A binder for this site must cover greasy and aromatic side chains without stranding the polar and charged groups that lie among them. The target is a bacterial YhcG N-terminal domain-containing protein, whose site spans helical surfaces and a short terminal loop, and the binder is a nanobody. Every structure here is computed, and each effect described reflects how a model rates the predicted interface, with nothing measured.

Target sequence: MAKKSINILDKDYTRWVKELSTRYRKSQIKAAVKVNSEMLRYYWELGRDIVTKQAESKWGSGFMKNLSRDLKAQISSATCFSPTNILYMKNFYRPI

Starting nanobody: QVQLQESGGGLVQAGGSLRLSCAASGNIDSDYYMGWYRQAPGKEREFVAGIIGGGTLNADSVKGRFTISRDNAKNTVYLQMNSLKPEDTAVYYCAALRRGSPSSYWGQGTQVTVSS

The two are predicted to dock like this:
């Protein structure tokens, strides 16, 4: 199951991070002061991916922290990828 | 702290329209995410539409037919449902999510039944 997943170099994970970065760059999120429809769609799609890909099971319980780090590295201007905010995005798709 | 109450469900023929309301009590403002979710018998609850700030989103399955809106003065969120199909039959739930909180608030649901 989950273990210390300090360096996950899974090919599917890497592709997903690249896809999320591409979606972000195609959106108009960075100009927004408040959440808009582009941000809401992005957040919801990220949340859907987490659930449908079974990301915690596939990439370990630490994947949220890794995803936060990797997205911030790929999109240096973004301020929305804290682990807490990624959980918030998941909850748009499937609230608990 | 927040209580949500849905209303406006009922029985309607295919092609018809319904407007659902979700009235919120308590400390809700325009920065809360509000969403509609539905659950058909034997299926998992699924996203229908959501609104936060000035942004809205519809599920692909209802795009062009359903519209979510918010009246901040009445603390109420609406779901206008047009061109209803039998596959829209479900219990519709309203949910509210606060930024920074892991928990959500749910209404008790309102039944929508679309007959062919």
């Amino acid at each position: 199951m989950a273990k210390k997943s300090i360096n996950i170099l899974d090919k599917d994970y890497t592709r997903w991070v690249k896809e999320l970065s591409t979606r972000y760059r195609k959106s108009q999120i960075k100009a927004a002061v408040k959440v808009n429809s582009e941000m809401l769609r992005y957040y919801w799609e990220l949340g859907r991916d987490i659930v449908t890909k079974q990301a915690e099971s596939k990439w370990g319980s630490g994947f949220m922290k890794n995803l936060s780090r990797d997205l911030k590295a790929q999109i240096s201007s973004a301020t929305c990828f804290s682990p807490t905010n990624i959980l918030y995005m998941k909850n748009f798709y499937r609230p608990i | 702290q927040v209580q949500l109450q849905e209303s406006g469900g009922g029985l309607v023929q295919a092609g018809g329209s319904l407007r659902l309301s979700c009235a919120a009590s308590g400390n809700i403002d325009s920065d809360y995410y509000m969403g509609w979710y539905r659950q058909a018998p034997g299926k998992e609850r699924e996203f229908v539409a959501g609104i936060i700030g000035g942004g809205t989103l519809n599920a692909d399955s209802v795009k062009g037919r359903f519209t979510i809106s918010r009246d901040n003065a009445k603390n109420t969120v609406y779901l206008q449902m047009n061109s209803l199909k039998p596959e829209d039959t479900a219990v519709y739930y309203c949910a509210a999510l606060r930024r920074g909180s892991p928990s959500s608030y749910w209404g008790q649901g309102t039944q929508v039944t679309v007959s062919s």

Residues are numbered sequentially along each chain, without an antibody numbering scheme. Initially, the nanobody's CDR2 lies along the target from Val35 to Trp44, CDR1 meets target Leu40 and Phe92, and CDR3 and the framework cover target residues 88 to 95. All edits are to the nanobody, and each variant is built on and compared with the incumbent, the best design so far.

## Variant 1: Gly54Leu + Thr56Tyr

In CDR2, Gly54 grazes target Val35 and Ser37, while the backbone of Thr56 hydrogen-bonds to Ser37. The pair of edits is predicted to improve binding and gives the new incumbent. Both new side chains pack on target Val33, and the backbone bond survives. Covering this valine plausibly helps, though neither edit can be credited alone.

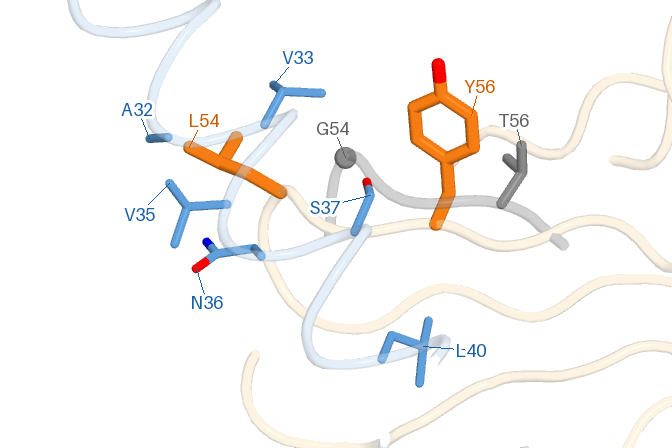
Gly54Leu and Thr56Tyr near target Val33 and Ser37, with old side chains in gray, new ones in orange and target residues in blue. These views use one predicted model apiece and draw its polar contacts as dashes; only those that persist from model to model count as bonds in the text.

## Variant 2: Tyr56Arg + Ser104Met

Tyr56 rests on target Val33, and Ser104 in CDR3 hydrogen-bonds to the backbone of target Ile96. Together the edits are predicted to impair binding severely. Arg56 leaves the valine, and Met104 trades the hydrogen bond for packing on target Pro95. Either loss could contribute.

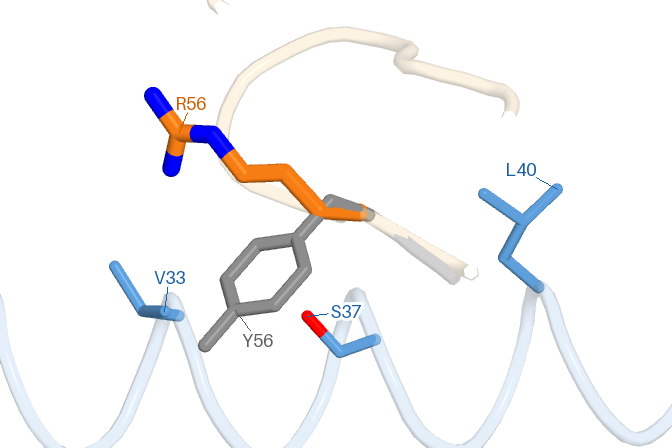
Tyr56Arg beside target Val33, Ser37 and Leu40.

## Variant 3: Ile52Arg + Gly55Leu + Leu97Arg

Ile52 in CDR2 packs on target Leu40 and Tyr88, Gly55 skims target Val33, Asn36, Ser37 and Leu40, and Leu97 in CDR3 contacts target Asn91, Phe92 and Pro95. This combination is predicted to impair binding greatly. The model cannot place the nanobody reliably, so new contacts are unknown. Two charges in largely nonpolar surroundings, or added bulk at 55, could be responsible.

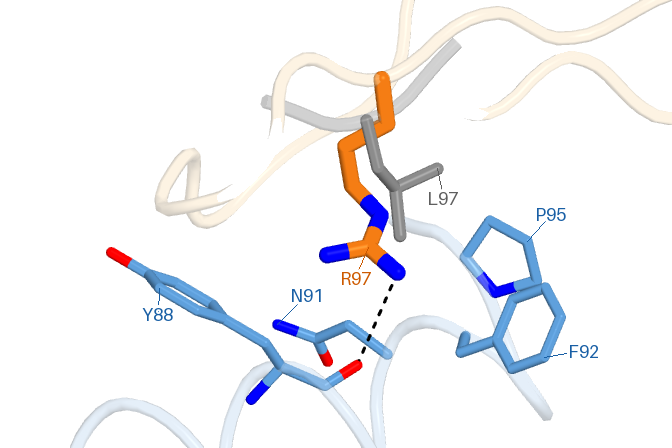
Leu97Arg with target Tyr88, Asn91, Phe92 and Pro95.

## Variant 4: Leu54Phe + Leu97Trp

These leucines cover target Val33 and the patch around target Phe92, respectively. Making both aromatic is predicted to impair binding sharply. Phe54 only brushes the target, and Trp97 gains target Tyr88 but loses Phe92. Nanobody residues 52 and 99 both lose Tyr88, suggesting that the larger rings displace useful neighbors.

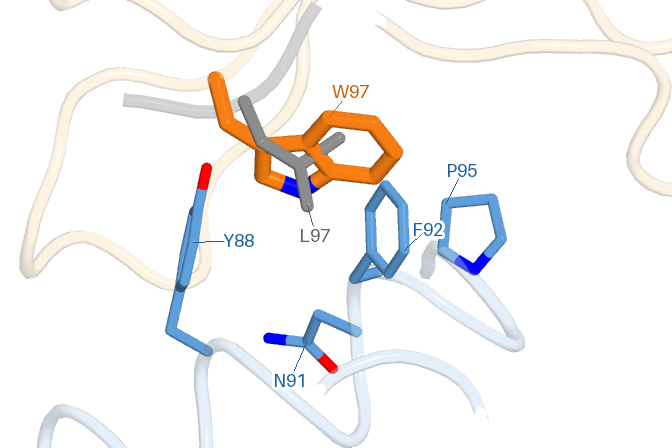
Leu97Trp among target Tyr88, Asn91, Phe92 and Pro95.

## Variant 5: Gly55Arg

Gly55 sits close to the target helix at Asn36 and Ser37, making little contact. Arginine here is predicted to impair binding severely. It packs on target Asn36, but Ile52 loses target Tyr88. The loop may need glycine's small size or backbone freedom to seat properly.

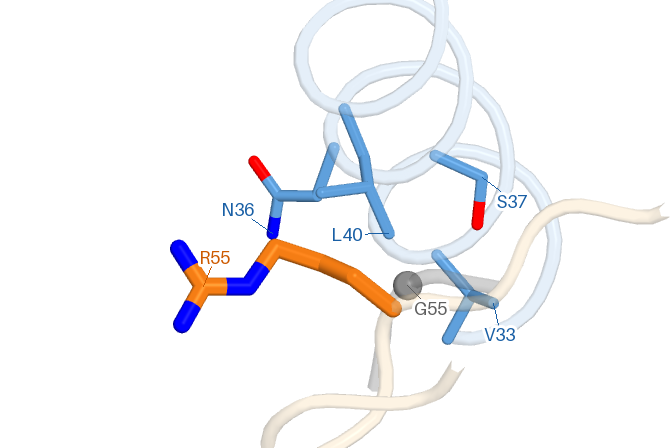
Gly55Arg against target Val33, Asn36, Ser37 and Leu40.

## Variant 6: Ile52Leu + Arg99Leu

Both old residues touch target Tyr88; Ile52 also packs on target Leu40, and Arg99 in CDR3 hydrogen-bonds to target Asn85. The double edit is predicted to impair binding substantially. Leu52 keeps only Leu40, while Leu99 packs on Tyr88 and bonds to it through its backbone but loses Asn85. This variant alone cannot apportion the cost.

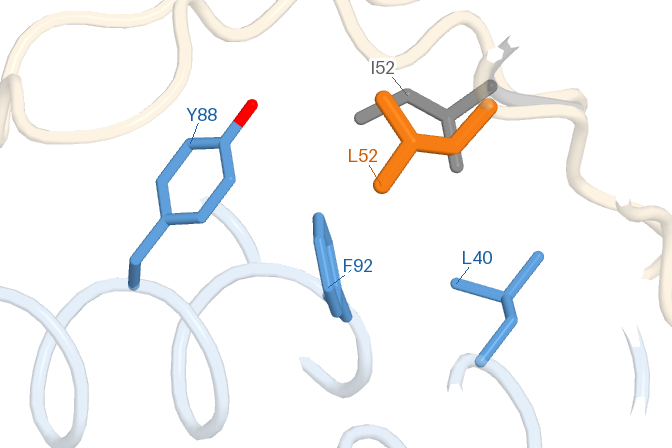
Ile52Leu near target Leu40, Tyr88 and Phe92.

## Variant 7: Gly55Thr + Arg99Met

Gly55 lies lightly against the target helix, and Arg99 engages target Asn85 and Tyr88. Replacing both is predicted to impair binding greatly. The nanobody shifts: Thr55 contacts target residues 33 to 37, Met99 moves to target Lys30 and Phe92, and nanobody Asp31 forms salt bridges with target Lys30 and Lys34. These gains apparently fail to offset packing lost on target Val33 and Tyr88.

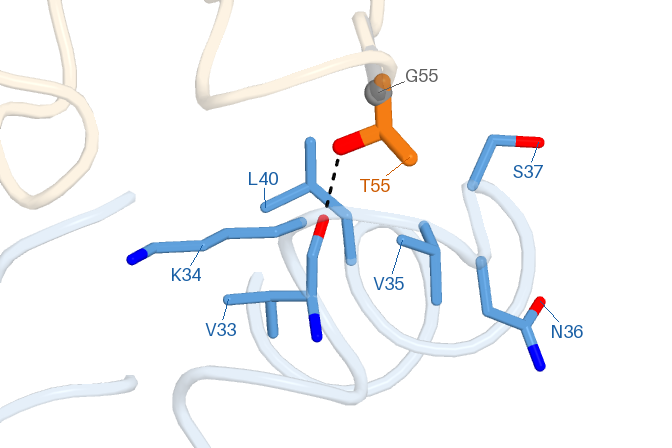
Gly55Thr along target Val33 to Ser37 and Leu40, with the old binder laid onto the new pose.

## Variant 8: Gly100His

Gly100 in CDR3 is in marginal contact with target Thr84. Histidine is predicted to leave binding essentially unchanged, and the incumbent stays. Its contact is equally faint, as would suit a position on the rim of the interface.

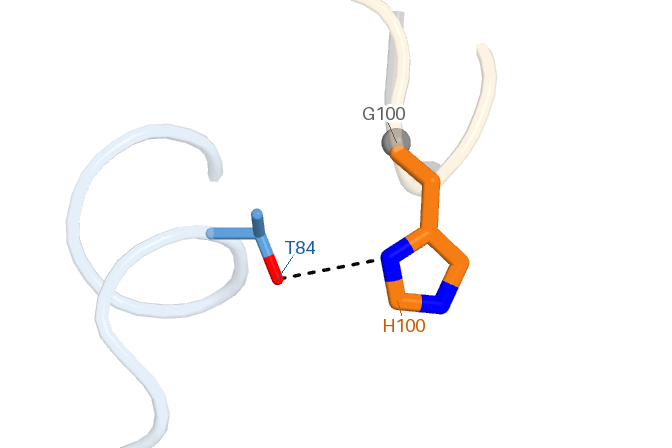
Gly100His near target Thr84.

## Variant 9: Tyr33Phe + Tyr56Thr + Arg99Leu

Tyr33 in CDR1 packs on target Phe92, Tyr56 on target Val33, and Arg99 on target Tyr88. The three edits are predicted to impair binding severely. Phe33 adds target Leu40, but residues 54 and 56 lose Val33, and Leu99 moves to target Lys30 and Phe92. Removal of Arg99 is shared with variants 6 and 7, which makes it a suspect.

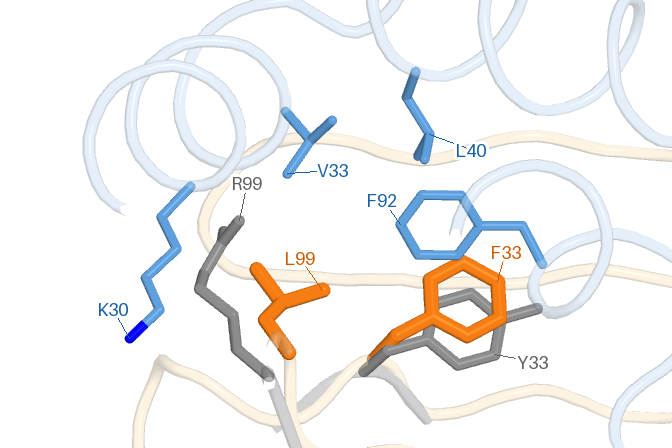
Tyr33Phe and Arg99Leu with target Lys30, Val33, Leu40 and Phe92, the old binder laid onto the new pose.

## Variant 10: Leu97Val + Ser103Pro

Leu97 contacts target Asn91, Phe92 and Pro95, whereas Ser103 in CDR3 has no consistent partner. Predicted binding is about the same, so neither edit is kept. Val97 exchanges Phe92 for target Tyr88, and Pro103 just reaches target Ile96. A smaller nonpolar residue seems acceptable at 97.

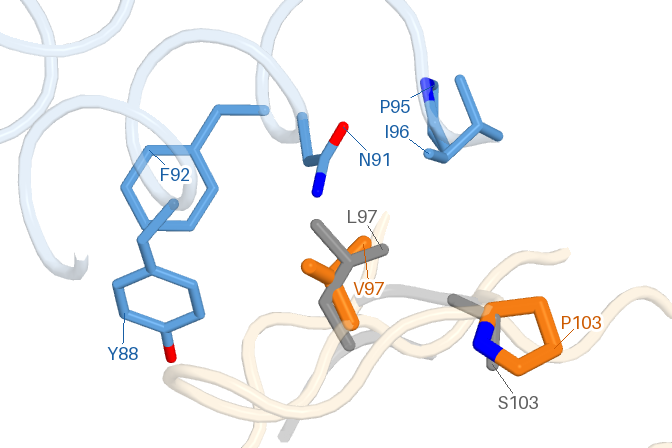
Leu97Val and Ser103Pro beside target Tyr88, Asn91, Phe92, Pro95 and Ile96.

## Variant 11: Ile52Leu

Ile52 packs on target Leu40 and Tyr88. On its own, this edit is predicted to improve binding, and it passes into the incumbent. Leu52 spans target Leu40 and Phe92, and the backbones of nanobody Asp31 and Leu97 now hydrogen-bond to Tyr88. Moving the side-chain branch outward probably lets the surfaces fit better. The result also implicates Arg99Leu in variant 6.

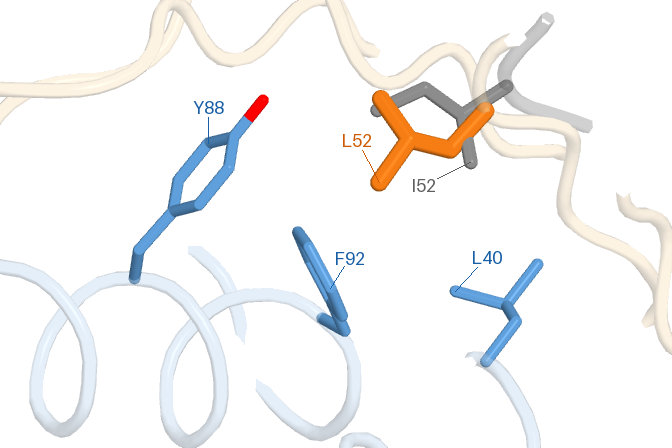
Ile52Leu with target Leu40, Tyr88 and Phe92.

## Variant 12: Leu57Pro

Leu57 in CDR2 lies across target Leu40, Arg41 and Trp44. Proline is predicted to impair binding drastically, and no trustworthy pose emerges. It probably both removes this packing and constrains the backbone beside residue 56, which bonds to target Ser37.

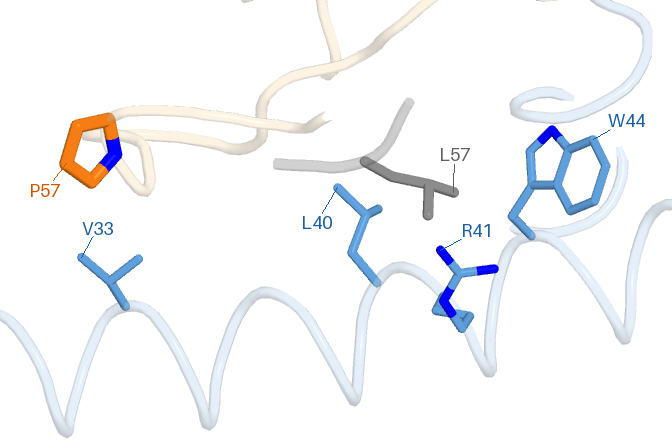
Leu57Pro near target Val33, Leu40, Arg41 and Trp44, with the variant laid onto the earlier design's pose.

## Variant 13: Pro102Thr

Pro102 in CDR3 grazes target Asn91 and Ile96. Threonine makes no appreciable difference to predicted binding and is not retained. It adds only a faint contact with target Leu87, suggesting that this side chain contributes little.

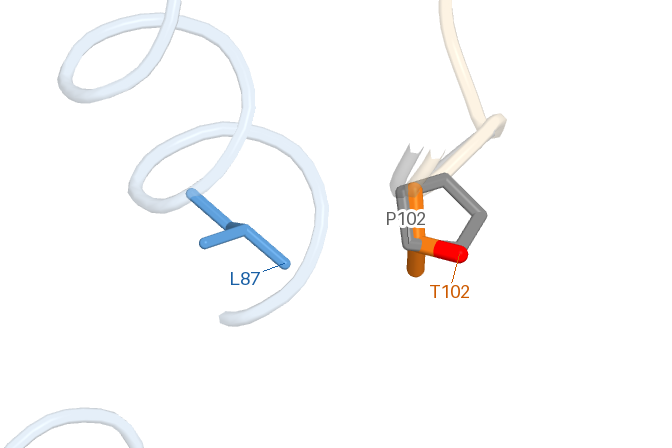
Pro102Thr near target Leu87.

## Variant 14: Tyr33Phe + Tyr56Thr + Leu97Pro

Tyr33 now packs on target Leu40, Tyr88 and Phe92, Tyr56 on target Val33, and Leu97 on target Asn91, Phe92 and Pro95. This set is predicted to improve binding and becomes the incumbent. Phe33 preserves the tyrosine's contacts, including a backbone bond to Tyr88, and Thr56 gives up Val33. Pro97 packs on Tyr88 and Asn91, while nanobody Ala95, Ser104 and Trp106 make new contacts with target Pro95 and Ile96. Proline may shape CDR3 to meet that loop, although its effect is not isolated.

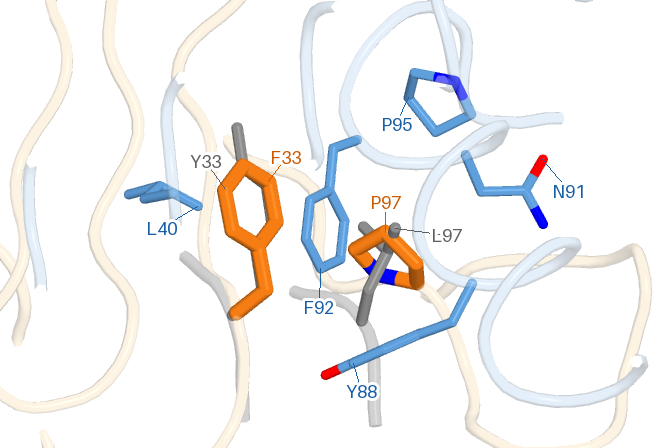
Leu97Pro and Tyr33Phe among target Leu40, Tyr88, Asn91, Phe92 and Pro95.

## Variant 15: Gly55Leu

Gly55 still skims target Asn36, Ser37 and Leu40. Leucine is predicted to impair binding strongly. It packs on target Val33 and Asn36, but Leu52 loses target Phe92, Leu54 loses Asn36, and Phe33 loses its bond to target Tyr88. As with arginine, a side chain here seems to unseat its neighbors.

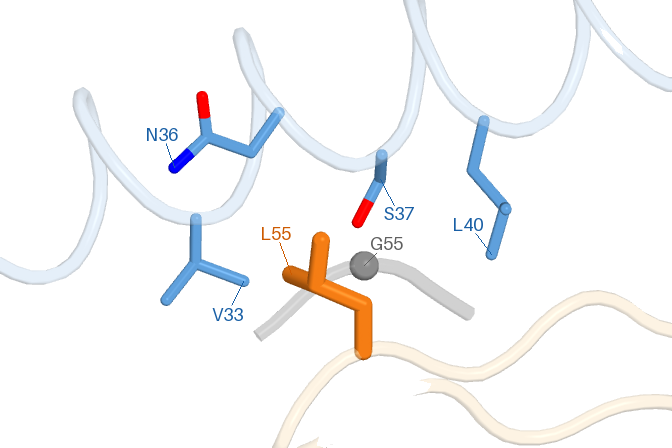
Gly55Leu against target Val33, Asn36, Ser37 and Leu40.

## Variant 16: Phe33Leu

Phe33 touches target Leu40, Tyr88 and Phe92. Leucine is predicted to impair binding, though less than the preceding edit. It keeps both aromatic partners but loses Leu40 and the backbone bond to Tyr88. A broad ring probably bridges the three residues better.

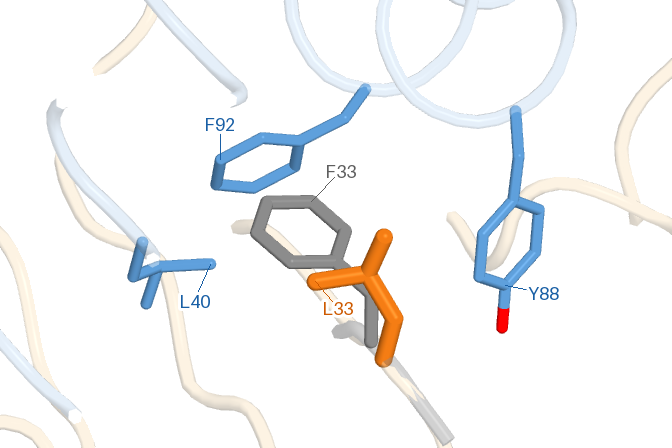
Phe33Leu beside target Leu40, Tyr88 and Phe92.

## Variant 17: Gly55Thr + Pro97Leu + Ser104Asp

Gly55 borders target Asn36, Ser37 and Leu40, Pro97 packs on target Tyr88 and Asn91, and Ser104 pairs backbone to backbone with target Ile96. The combination is predicted to impair binding greatly. Thr55 presses on the helix, Leu97 regains target Phe92 and Pro95, and Asp104 still bonds to the Ile96 backbone. The contacts lost in variant 15 disappear again, pointing to position 55 without excluding the others.

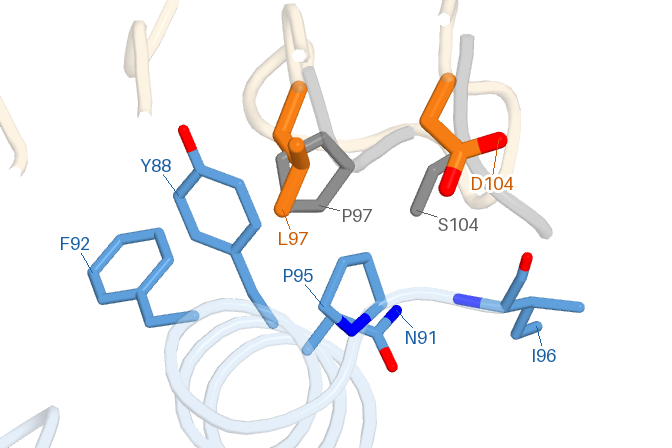
Pro97Leu and Ser104Asp with target Tyr88, Asn91, Phe92, Pro95 and Ile96.

## Variant 18: Arg99Lys

In this incumbent, Arg99 packs on target Tyr88 without the earlier bond to Asn85. With lysine, predicted binding is effectively unchanged, and arginine stays. Lys99 packs on the same ring, so a long, positively charged side chain may be sufficient.

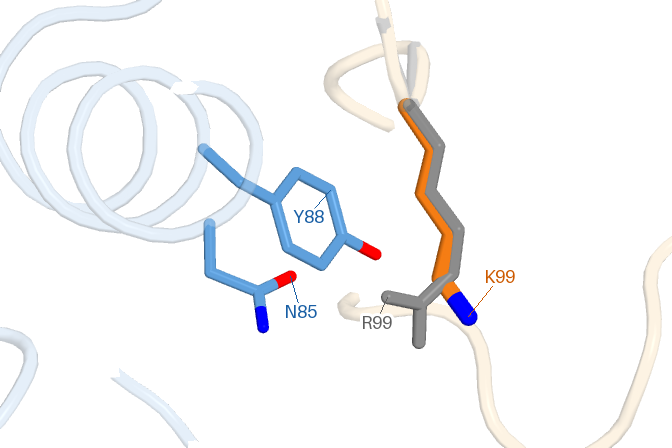
Arg99Lys near target Asn85 and Tyr88.

## What the site asks of a binder

The best design is variant 14, which carries Tyr33Phe + Ile52Leu + Gly54Leu + Leu97Pro, with position 56 back at threonine. Its interface is modelled with confidence, and it is predicted to bind far better than the starting nanobody.

Final nanobody: QVQLQESGGGLVQAGGSLRLSCAASGNIDSDYFMGWYRQAPGKEREFVAGILGLGTLNADSVKGRFTISRDNAKNTVYLQMNSLKPEDTAVYYCAAPRRGSPSSYWGQGTQVTVSS

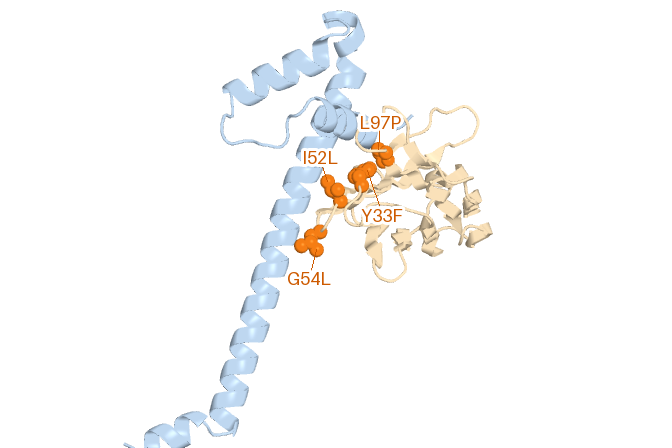
The final complex, with the target in pale blue, the binder in pale orange and side chains that differ from the start as orange spheres.

The predictions favor close nonpolar packing on target Leu40, Tyr88 and Phe92, supplied by an aromatic ring at nanobody position 33, leucine at 52 and a compact residue such as proline at 97. Leu54 covers target Val33, and Leu57 reaches target Trp44. Position 99 does best with arginine or lysine against Tyr88, while the side chains at 100 and 102 appear to matter little.

Backbone hydrogen bonds from nanobody residues 33, 56, 102 and 104 complement this packing. The framework also takes part, although no edit tests it: Tyr37 bonds to the backbone of target Phe92, Glu44 pairs with target Arg94, Phe47 packs on target Trp44, and Trp106 on target Pro95 and Ile96.

Above all, the predictions favor keeping Gly55, since every replacement tried comes with a large computed loss. They also argue against proline at 57 and, on evidence from combined edits, against leucine or methionine at 99, arginine at 52 or 97, and bulky rings at 54 and 97. At this site, a new contact seems to be worth little if it displaces the packing around it.